Q: The target is a SAM-dependent methyltransferase from Eubacteriales, possibly just one domain of it.

Target sequence: MKLSTRLQMNVSLVPEGARVADIGCDHGYAAIWLVQNQVAEKMIAMDINEGPIARAEEHIRREGLENRIECRRSNGVEKLEPGEVDTLMIAGMGGPLMMDILDARPEVLEKVQTLVLQPQSEIGSVREKLSDFGFELVQEKVCRDEGKFYFAMLAKRSEKAGKRHGYNVPGTGYSTYLIEQRDPVMLAFLLQEKNVYDSILERLAGQESAGARRLEVEQLCKLLEELTGRMK

Starting minibinder: MTKREGLRRVFELEKRADKGEISEVEALREASRSGLSVEDLVAAFEVFDEKVDEILEMDDPEEIDRLAAALALKIQRRQLGVE

Modelled complex:
């Protein structure tokens, strides 16, 4: 089956031989793809809502994968048993909710070796939080899908997690990994950000009362100019 | 997301940044994702900066929402008057 660009990015980060829980499984397409392509041996497709579960069950049945993909209604990881999976895939939700899910059941999380995360807000905060959960950020990907930018990260449990930092450009939430890779989609993203903030700065420059705000935006514009210049 | 909803989100993000819960740059980036035009974003920043002490005291989500509604209406009136 063919996945959207965003879903393809997410599944590309799953290690071969993984036992995966897909949290917020939606239509079940990621789980089906992972099993059909022999990346995952078995999957648990989970969602808090009955509608997504029913859709996932229908798609799994049509593909003949009921014996390899279990659907389970769950608020995040509440219905997982410790050790059932070695990989959590959490995608398509805001960073705060994702961090709440990861924090909810330490006994489940301590048995997990791999995280595949695609947060849609406060992404920098998610990167910074990884070490608190015992994970090291290993790889990051970015894609443009129907005009929007999406970020996915691969994190692995690591004895060195507490010693790892610098995943964000200081004070920003921009990926140091993707910038160091000179990823062309990351460059396009930063140029779009710069355009927005240049426009805000231009508007603020005409206002006497905006001094502190203007300096803040000006410093960000200068940083984005430096970062994008470094990647060209 | 409606203009009112986008403005409310910006006020909430700026409040969190002022409290140190997120960085100023992260708040700005999330605000740019609210669906608002640059002009509307700047208008929201002006109101927040003018009323920061009041907004920090607003514990009821409806108070911030009413502020967003008032600004959305003010923006709409300006746009119609330019026509």
């Amino acid at each position: 089956m063919k996945l959207s660009t965003r879903l393809q990015m997410n599944v590309s980060l799953v290690p071969e031989g993984a036992r995966v829980a897909d949290i917020g499984c939606d239509h079940g397409y990621a789980a089906i793809w992972l099993v059909q392509n022999q990346v995952a041996e078995k999957m648990i497709a989970m969602d808090i809502n009955e509608g997504p579960i029913a859709r996932a069950e229908e798609h799994i049945r049509r593909e003949g994968l009921e014996n390899r993909i279990e659907c389970r209604r769950s608020n995040g990881v509440e219905k997982l048993e410790p050790g059932e999976v070695d990989t959590l895939m959490i995608a398509g939700m805001g960073g705060p909710l994702m961090m709440d899910i990861l924090d909810a059941r330490p006994e489940v999380l301590e048995k997990v070796q791999t995280l595949v995360l695609q947060p849609q807000s406060e992404i920098g905060s998610v990167r910074e939080k990884l070490s608190d959960f015992g994970f090291e950020l290993v790889q990051e990907k970015v894609c443009r899908d129907e005009g929007k930018f999406y970020f996915a990260m691969l994190a692995k449990r690591s004895e060195k997690a507490g010693k790892r930092h610098g995943y964000n450009v200081p004070g920003t939430g921009y990926s140091t990994y993707l910038i160091e890779q000179r990823d062309p989609v990351m460059l396009a993203f930063l140029l779009q950000e710069k355009n927005v903030y240049d426009s805000i700065l231009e508007r603020l420059a005409g206002q006497e009362s905006a001094g502190a705000r203007r300096l803040e935006v000006e410093q960000l514009c200068k940083l984005l100019e430096e970062l994008t210049g470094r990647m060209k | 997301m409606t203009k009112r909803e986008g403005l409310r989100r910006v006020f909430e993000l700026e409040k969190r940044a002022d409290k140190g819960e997120i960085s100023e740059v992260e708040a700005l980036r999330e605000a740019s994702r609210s669906g608002l035009s640059v002009e509307d974003l700047v208008a929201a920043f002006e109101v927040f900066d003018e009323k920061v002490d009041e907004i920090l005291e607003m514990d009821d989500p409806e108070e911030i929402d009413r502020l967003a509604a008032a600004l959305a209406l003010k923006i709409q009136r300006r746009q119609l008057g330019v026509e």

A: Every structure here, and every gain, loss or tie, is a computational estimate rather than a measurement.

Q: What happens when the binder takes A31→S, S32→T, V38→A and E39→D together?

A: This mutant is predicted to bind more tightly than the start and becomes the incumbent, the design to beat. On the binder's second helix, S32 only grazes the target, whereas T32, with its extra methyl group, rests against the target's V196 and Y197. On the third helix, E39 hardly reaches the target's R203, but the shorter D39 forms a salt bridge with it. A38 also meets R203, while V38 lay against the target's S199 and I200. Position 31 has no steady contact either way. The snugger fit and new charge pair may both help, but no single mutation can be credited.

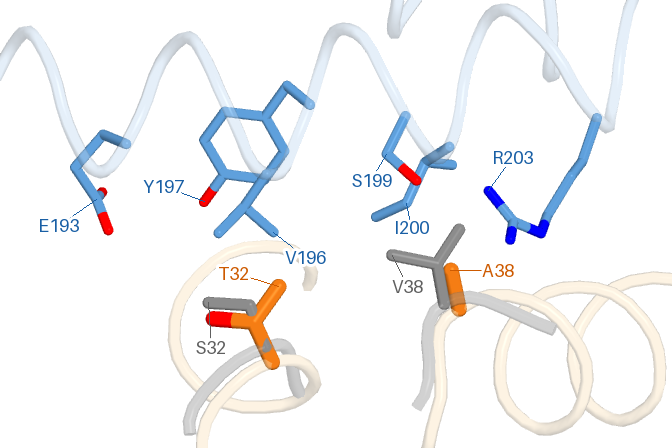
V38→A and S32→T near the target's E193, V196, Y197, S199, I200 and R203, with old side chains gray, new ones orange and target residues blue. Throughout, dashed lines are the polar contacts of just the one model drawn; the text counts only contacts that most of the models share.

Q: How about D39→R with F48→N, both in the third helix?

A: It scores far below the incumbent, with no reliable placement on the target. Arginine at 39 would replace the salt bridge to the target's R203 with two facing positive charges, a plausible cause. F48 only brushes the target's R213, though losing its ring could matter too.

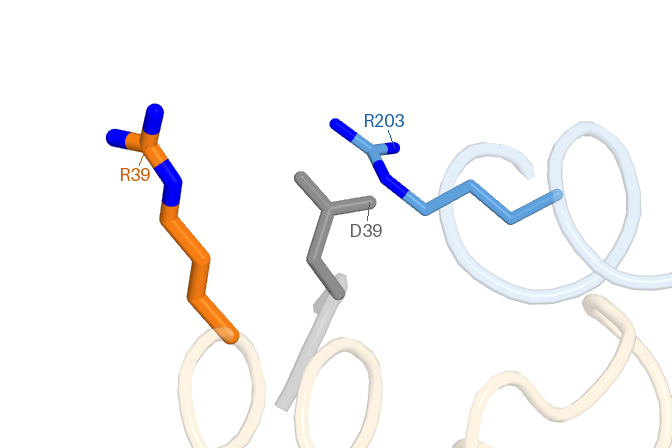
D39→R laid onto the earlier design's pose, beside the target's R203.

Q: And E14→D with F45→Y?

A: The prediction is weaker binding. In the first helix, D14 keeps the salt bridge that E14 makes with the target's R213, and in the third, Y45 lies against that arginine as F45 does. Elsewhere, the binder's R29 gains contact with the target's Y197, and D39 loses its close fit against R203. A shorter acid or an added hydroxyl may shift the binder a little, but the contacts do not tell which is responsible.

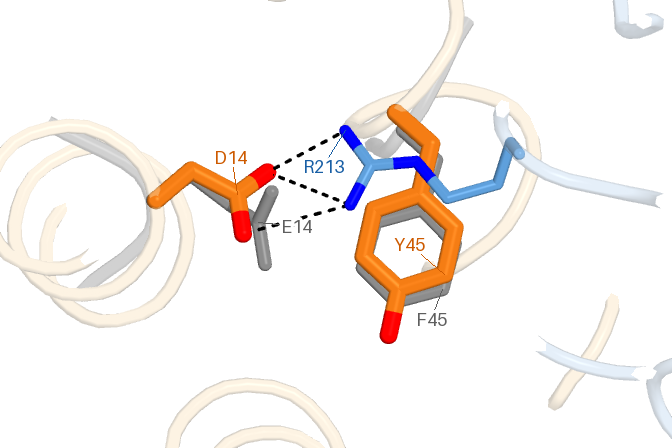
E14→D and F45→Y around the target's R213.

Q: What does F48→Y do alone?

A: It scores level with the incumbent, which stays. Either ring only skims the target's R213, so the hydroxyl seems to have little to add or disturb. The binder's R29 loses a backbone hydrogen bond to the target's Y197 at no evident cost.

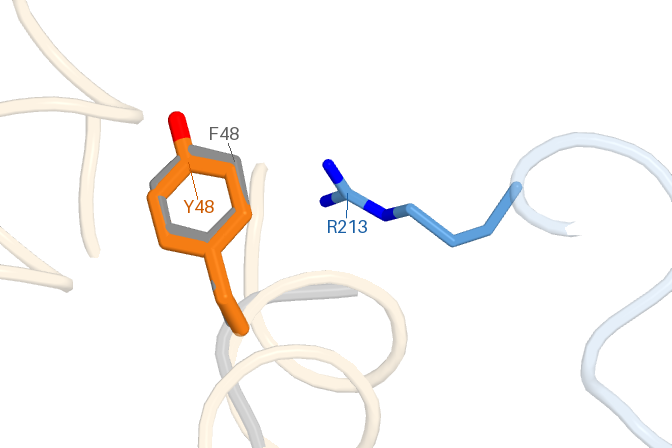
F48→Y next to the target's R213.

Q: What about E30→D, A38→D, V42→L and E46→P at once?

A: This one is predicted to bind far more weakly, and its position on the target is uncertain. In the incumbent, E30 on the second helix fits against the target's S121 and E122 and hydrogen-bonds to the E122 backbone. Along the third helix, A38 meets the target's R203, V42 meets L204, and E46 just reaches Q207. Aspartate shortens the reach at 30, the larger residues at 38 and 42 could crowd the interface, and proline tends to break helices. Any of these could contribute.

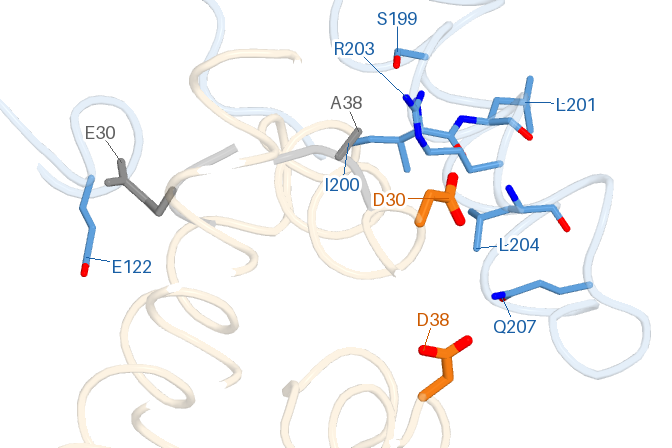
A38→D and E30→D laid onto the earlier design's pose, with the target's E122, S199, I200, L201, R203, L204 and Q207.

Q: Suppose the second helix gets E26→D and R33→F.

A: That mutant scores below the incumbent. E26 lies against the target's E122 and hydrogen-bonds to the backbone of I123, G124 and S125, as well as to the S125 side chain. This is the start of a target helix, where exposed backbone NH groups typically welcome a carboxylate. D26, one carbon shorter, loses those bonds and only grazes S125, T172 and G173. R33 has faint contact with the target's Q120 and S121, and F33 has nothing steady. The lost bonds are the likelier cause, though the mutations are not separated.

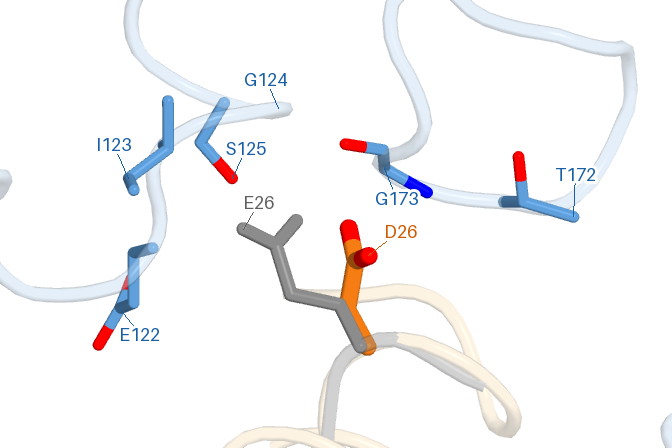
E26→D with the target's E122, I123, G124, S125, T172 and G173.

Q: How do V25→A and R29→E fare, in that same helix?

A: They are predicted to tighten binding, and both carry forward into a new incumbent. V25 sits against the target's G171, T172 and L220, while A25 makes only light contacts. R29 lies along the target's Y174 and E193, and E29 along T172 and Y174. Both hydrogen-bond to the G173 backbone and, through their own backbone, to Y197. Meanwhile the binder's R33 gains a salt bridge with E193, so removing one arginine may free that acid for the other.

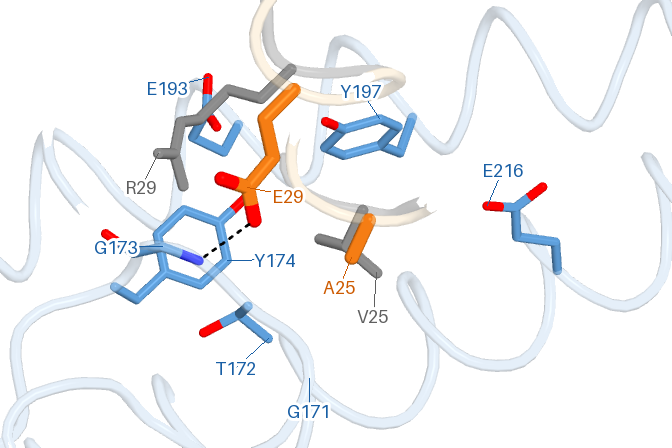
R29→E and V25→A among the target's G171, T172, G173, Y174, E193, Y197 and E216.

Q: What comes of E14→Q with E30→D?

A: Predicted binding is weaker. Neutral Q14 makes a hydrogen bond to the target's R213 in place of a salt bridge. D30 keeps the bond to the target's E122 backbone, but loses S121 and brings its negative charge near the E122 side chain. The binder's T32 gains a hydrogen bond to the target's E193 as R33 loses its salt bridge there. Around the target's I200, contact passes from the binder's L41 to V42. Either mutation could account for the decline.

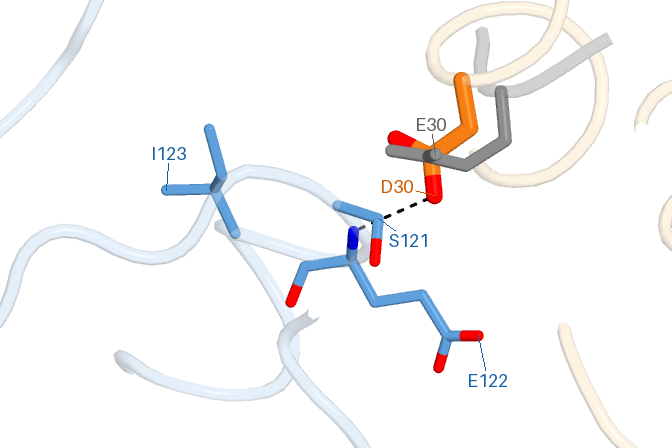
E30→D beside the target's S121, E122 and I123.

Q: What if A25→V restores the valine?

A: The score is essentially unchanged, so A25 stays. Valine regains contact with the target's G171 and L220, while the binder's E26 loses its bond to the S125 backbone. Since either residue serves at 25, the earlier gain probably came from R29→E.

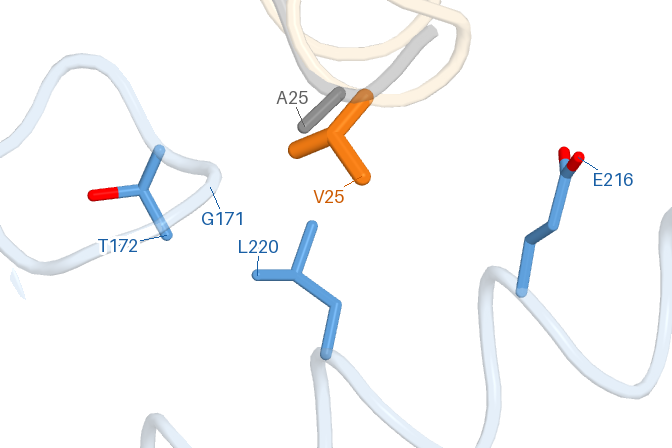
A25→V with the target's G171, T172, E216 and L220.

Q: And F45→H by itself?

A: It falls far below the incumbent, and no dependable bound arrangement emerges. F45 lays a broad, nonpolar ring against the target's R213, a good match for arginine's long chain and flat, charged tip. Histidine is smaller and more polar, and presumably cannot provide the same surface.

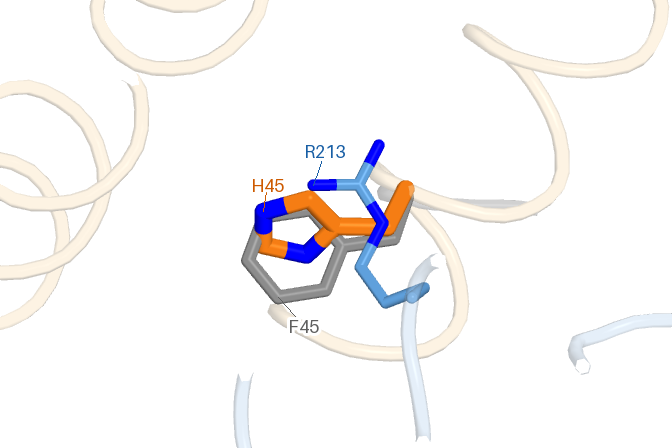
F45→H laid onto the earlier design's pose, beside the target's R213.

Q: What about D39→Y together with F45→Q?

A: The pair is predicted to bind much more weakly, without a trustworthy docked position. Tyrosine removes the charge that pairs with the target's R203, and glutamine removes the ring that meets R213. Given the histidine result, the change at 45 might be enough, so the cost at 39 is unknown.

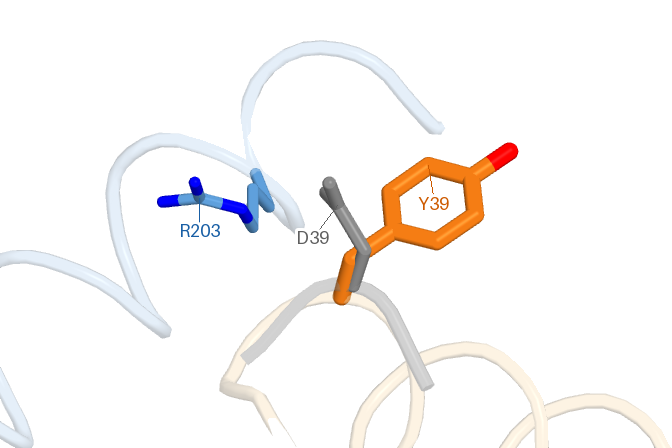
D39→Y laid onto the earlier design's pose, beside the target's R203.

Q: How does E24→F, early in the second helix, compare?

A: It scores below the incumbent. E24 sits near the target's E216, a like charge, and F24 replaces that apparent repulsion with direct contact. However, the binder's E26 loses its contact with the target's E122 and its bond to the S125 backbone, and ends up near another target acid, E128. The bulky ring may nudge the helix, spoiling more than it fixes.

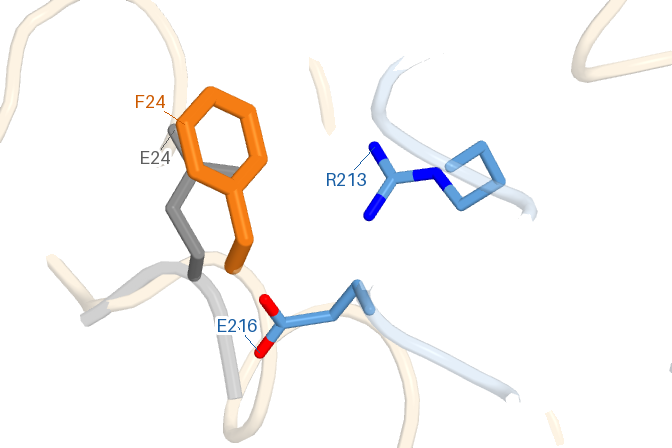
E24→F near the target's R213 and E216.

Q: What does E30→D do with no other mutation?

A: Predicted binding becomes far weaker. Again D30 keeps the bond to the target's E122 backbone, loses S121 and sits close to the charge of E122, while the binder's R33 loses its salt bridge to E193. New contacts from the binder's A25 and L28 to the target's L220 do not make up for it. Glutamate's extra length probably lets it reach the backbone while avoiding the neighboring acid. The contacts do not explain why the drop is smaller when E14→Q is also present.

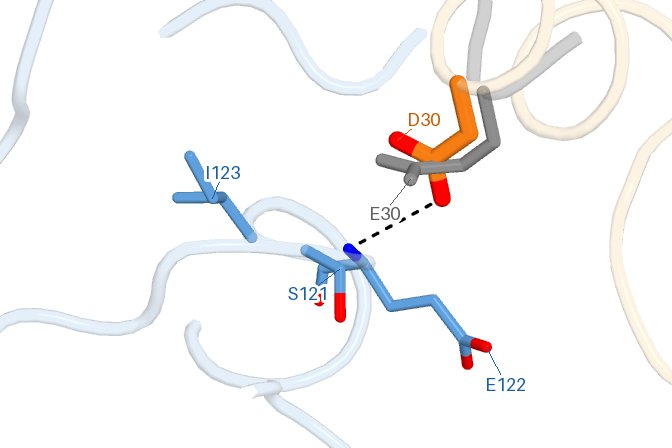
E30→D against the target's S121, E122 and I123.

Q: And I22→M with E29→R?

A: This mutant is expected to bind more weakly. In the loop before the second helix, M22 makes fuller contact with the target's E122 than I22 does. R29 reaches the target's F189 and forms a salt bridge with E193, but gives up E29's contacts with T172, G173, Y174 and Y197. That fits the idea that arginine suits this spot poorly, although methionine may share the blame.

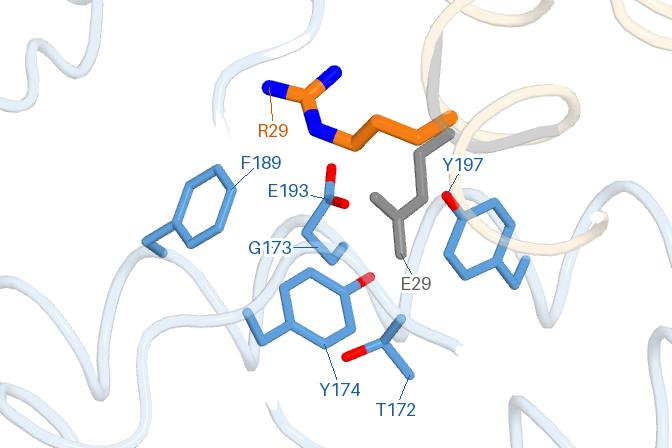
E29→R among the target's T172, G173, Y174, F189, E193 and Y197.

Q: What happens with E29→A?

A: It scores above the incumbent and takes its place. Alanine gives up E29's contacts with the target's T172 and Y174 and the hydrogen bonds to G173 and Y197, only brushing Y197. The contacts alone do not explain the gain. Alanine favors helices, and it may avoid the cost of confining a long, charged side chain here, which would fit both arginine and glutamate doing less well.

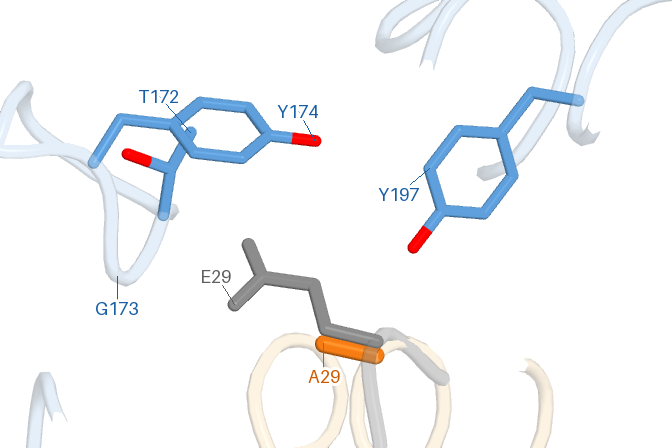
E29→A with the target's T172, G173, Y174 and Y197.

Q: And E26→H?

A: The prediction is much weaker binding. E26's contact with the target's E122 and its hydrogen bonds to the backbone and side chain of S125 disappear, leaving H26 with a backbone-to-backbone bond to G171. The binder's E30 also loses the target's S121, while E24 and L28 gain contact with E216 and L220. As with aspartate, the helix seems to lose an anchor that needs both glutamate's length and its carboxylate.

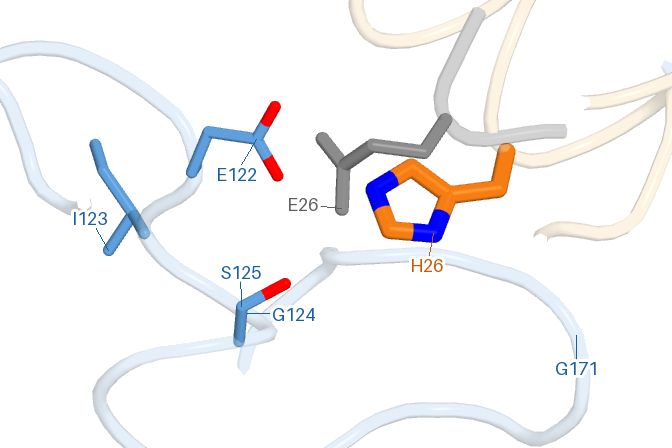
E26→H with the target's E122, I123, G124, S125 and G171.

Q: Which design comes out best overall?

A: The E29→A mutant, which scores far above the start and has a confidently predicted interface. Relative to the start, it carries V25→A, R29→A, A31→S, S32→T, V38→A and E39→D.

Final sequence: MTKREGLRRVFELEKRADKGEISEAEALAESTRSGLSADDLVAAFEVFDEKVDEILEMDDPEEIDRLAAALALKIQRRQLGVE

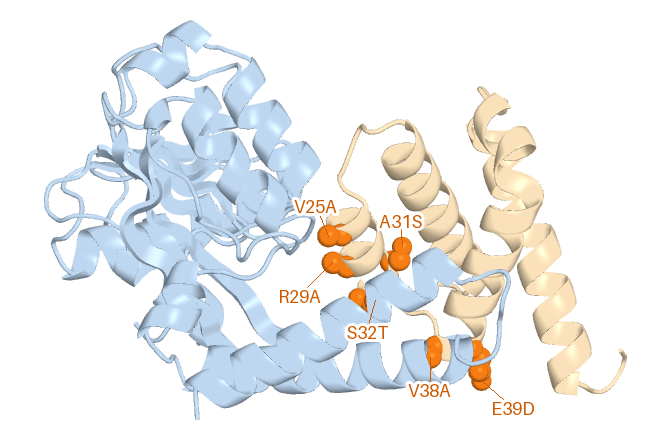
The final complex, with the target pale blue, the binder pale orange and side chains that differ from the start as orange spheres.

Q: What does this target want from a binder?

A: The predictions most clearly favor glutamates at binder positions 26 and 30, long enough to hydrogen-bond into the target's E122 to S125 stretch, and phenylalanine at 45 against the target's R213. Single mutations at each bring large predicted losses.

The best model also pairs charges: the binder's E14 and D49 with R213, D39 with R203, R16 with E122, and R33 with E193, though none is tested alone. Between them, the binder's L28, T32, A38, L41 and V42 supply mostly nonpolar contact along the target helix running from V196 to L204. Alanine is preferred at 29, while 25 accepts alanine or valine and 48 accepts phenylalanine or tyrosine.

The predictions argue against shortening or replacing the two anchoring glutamates, a polar residue at 45, phenylalanine at 24, a long charged side chain at 29 and, less certainly, a positive charge facing the target's R203.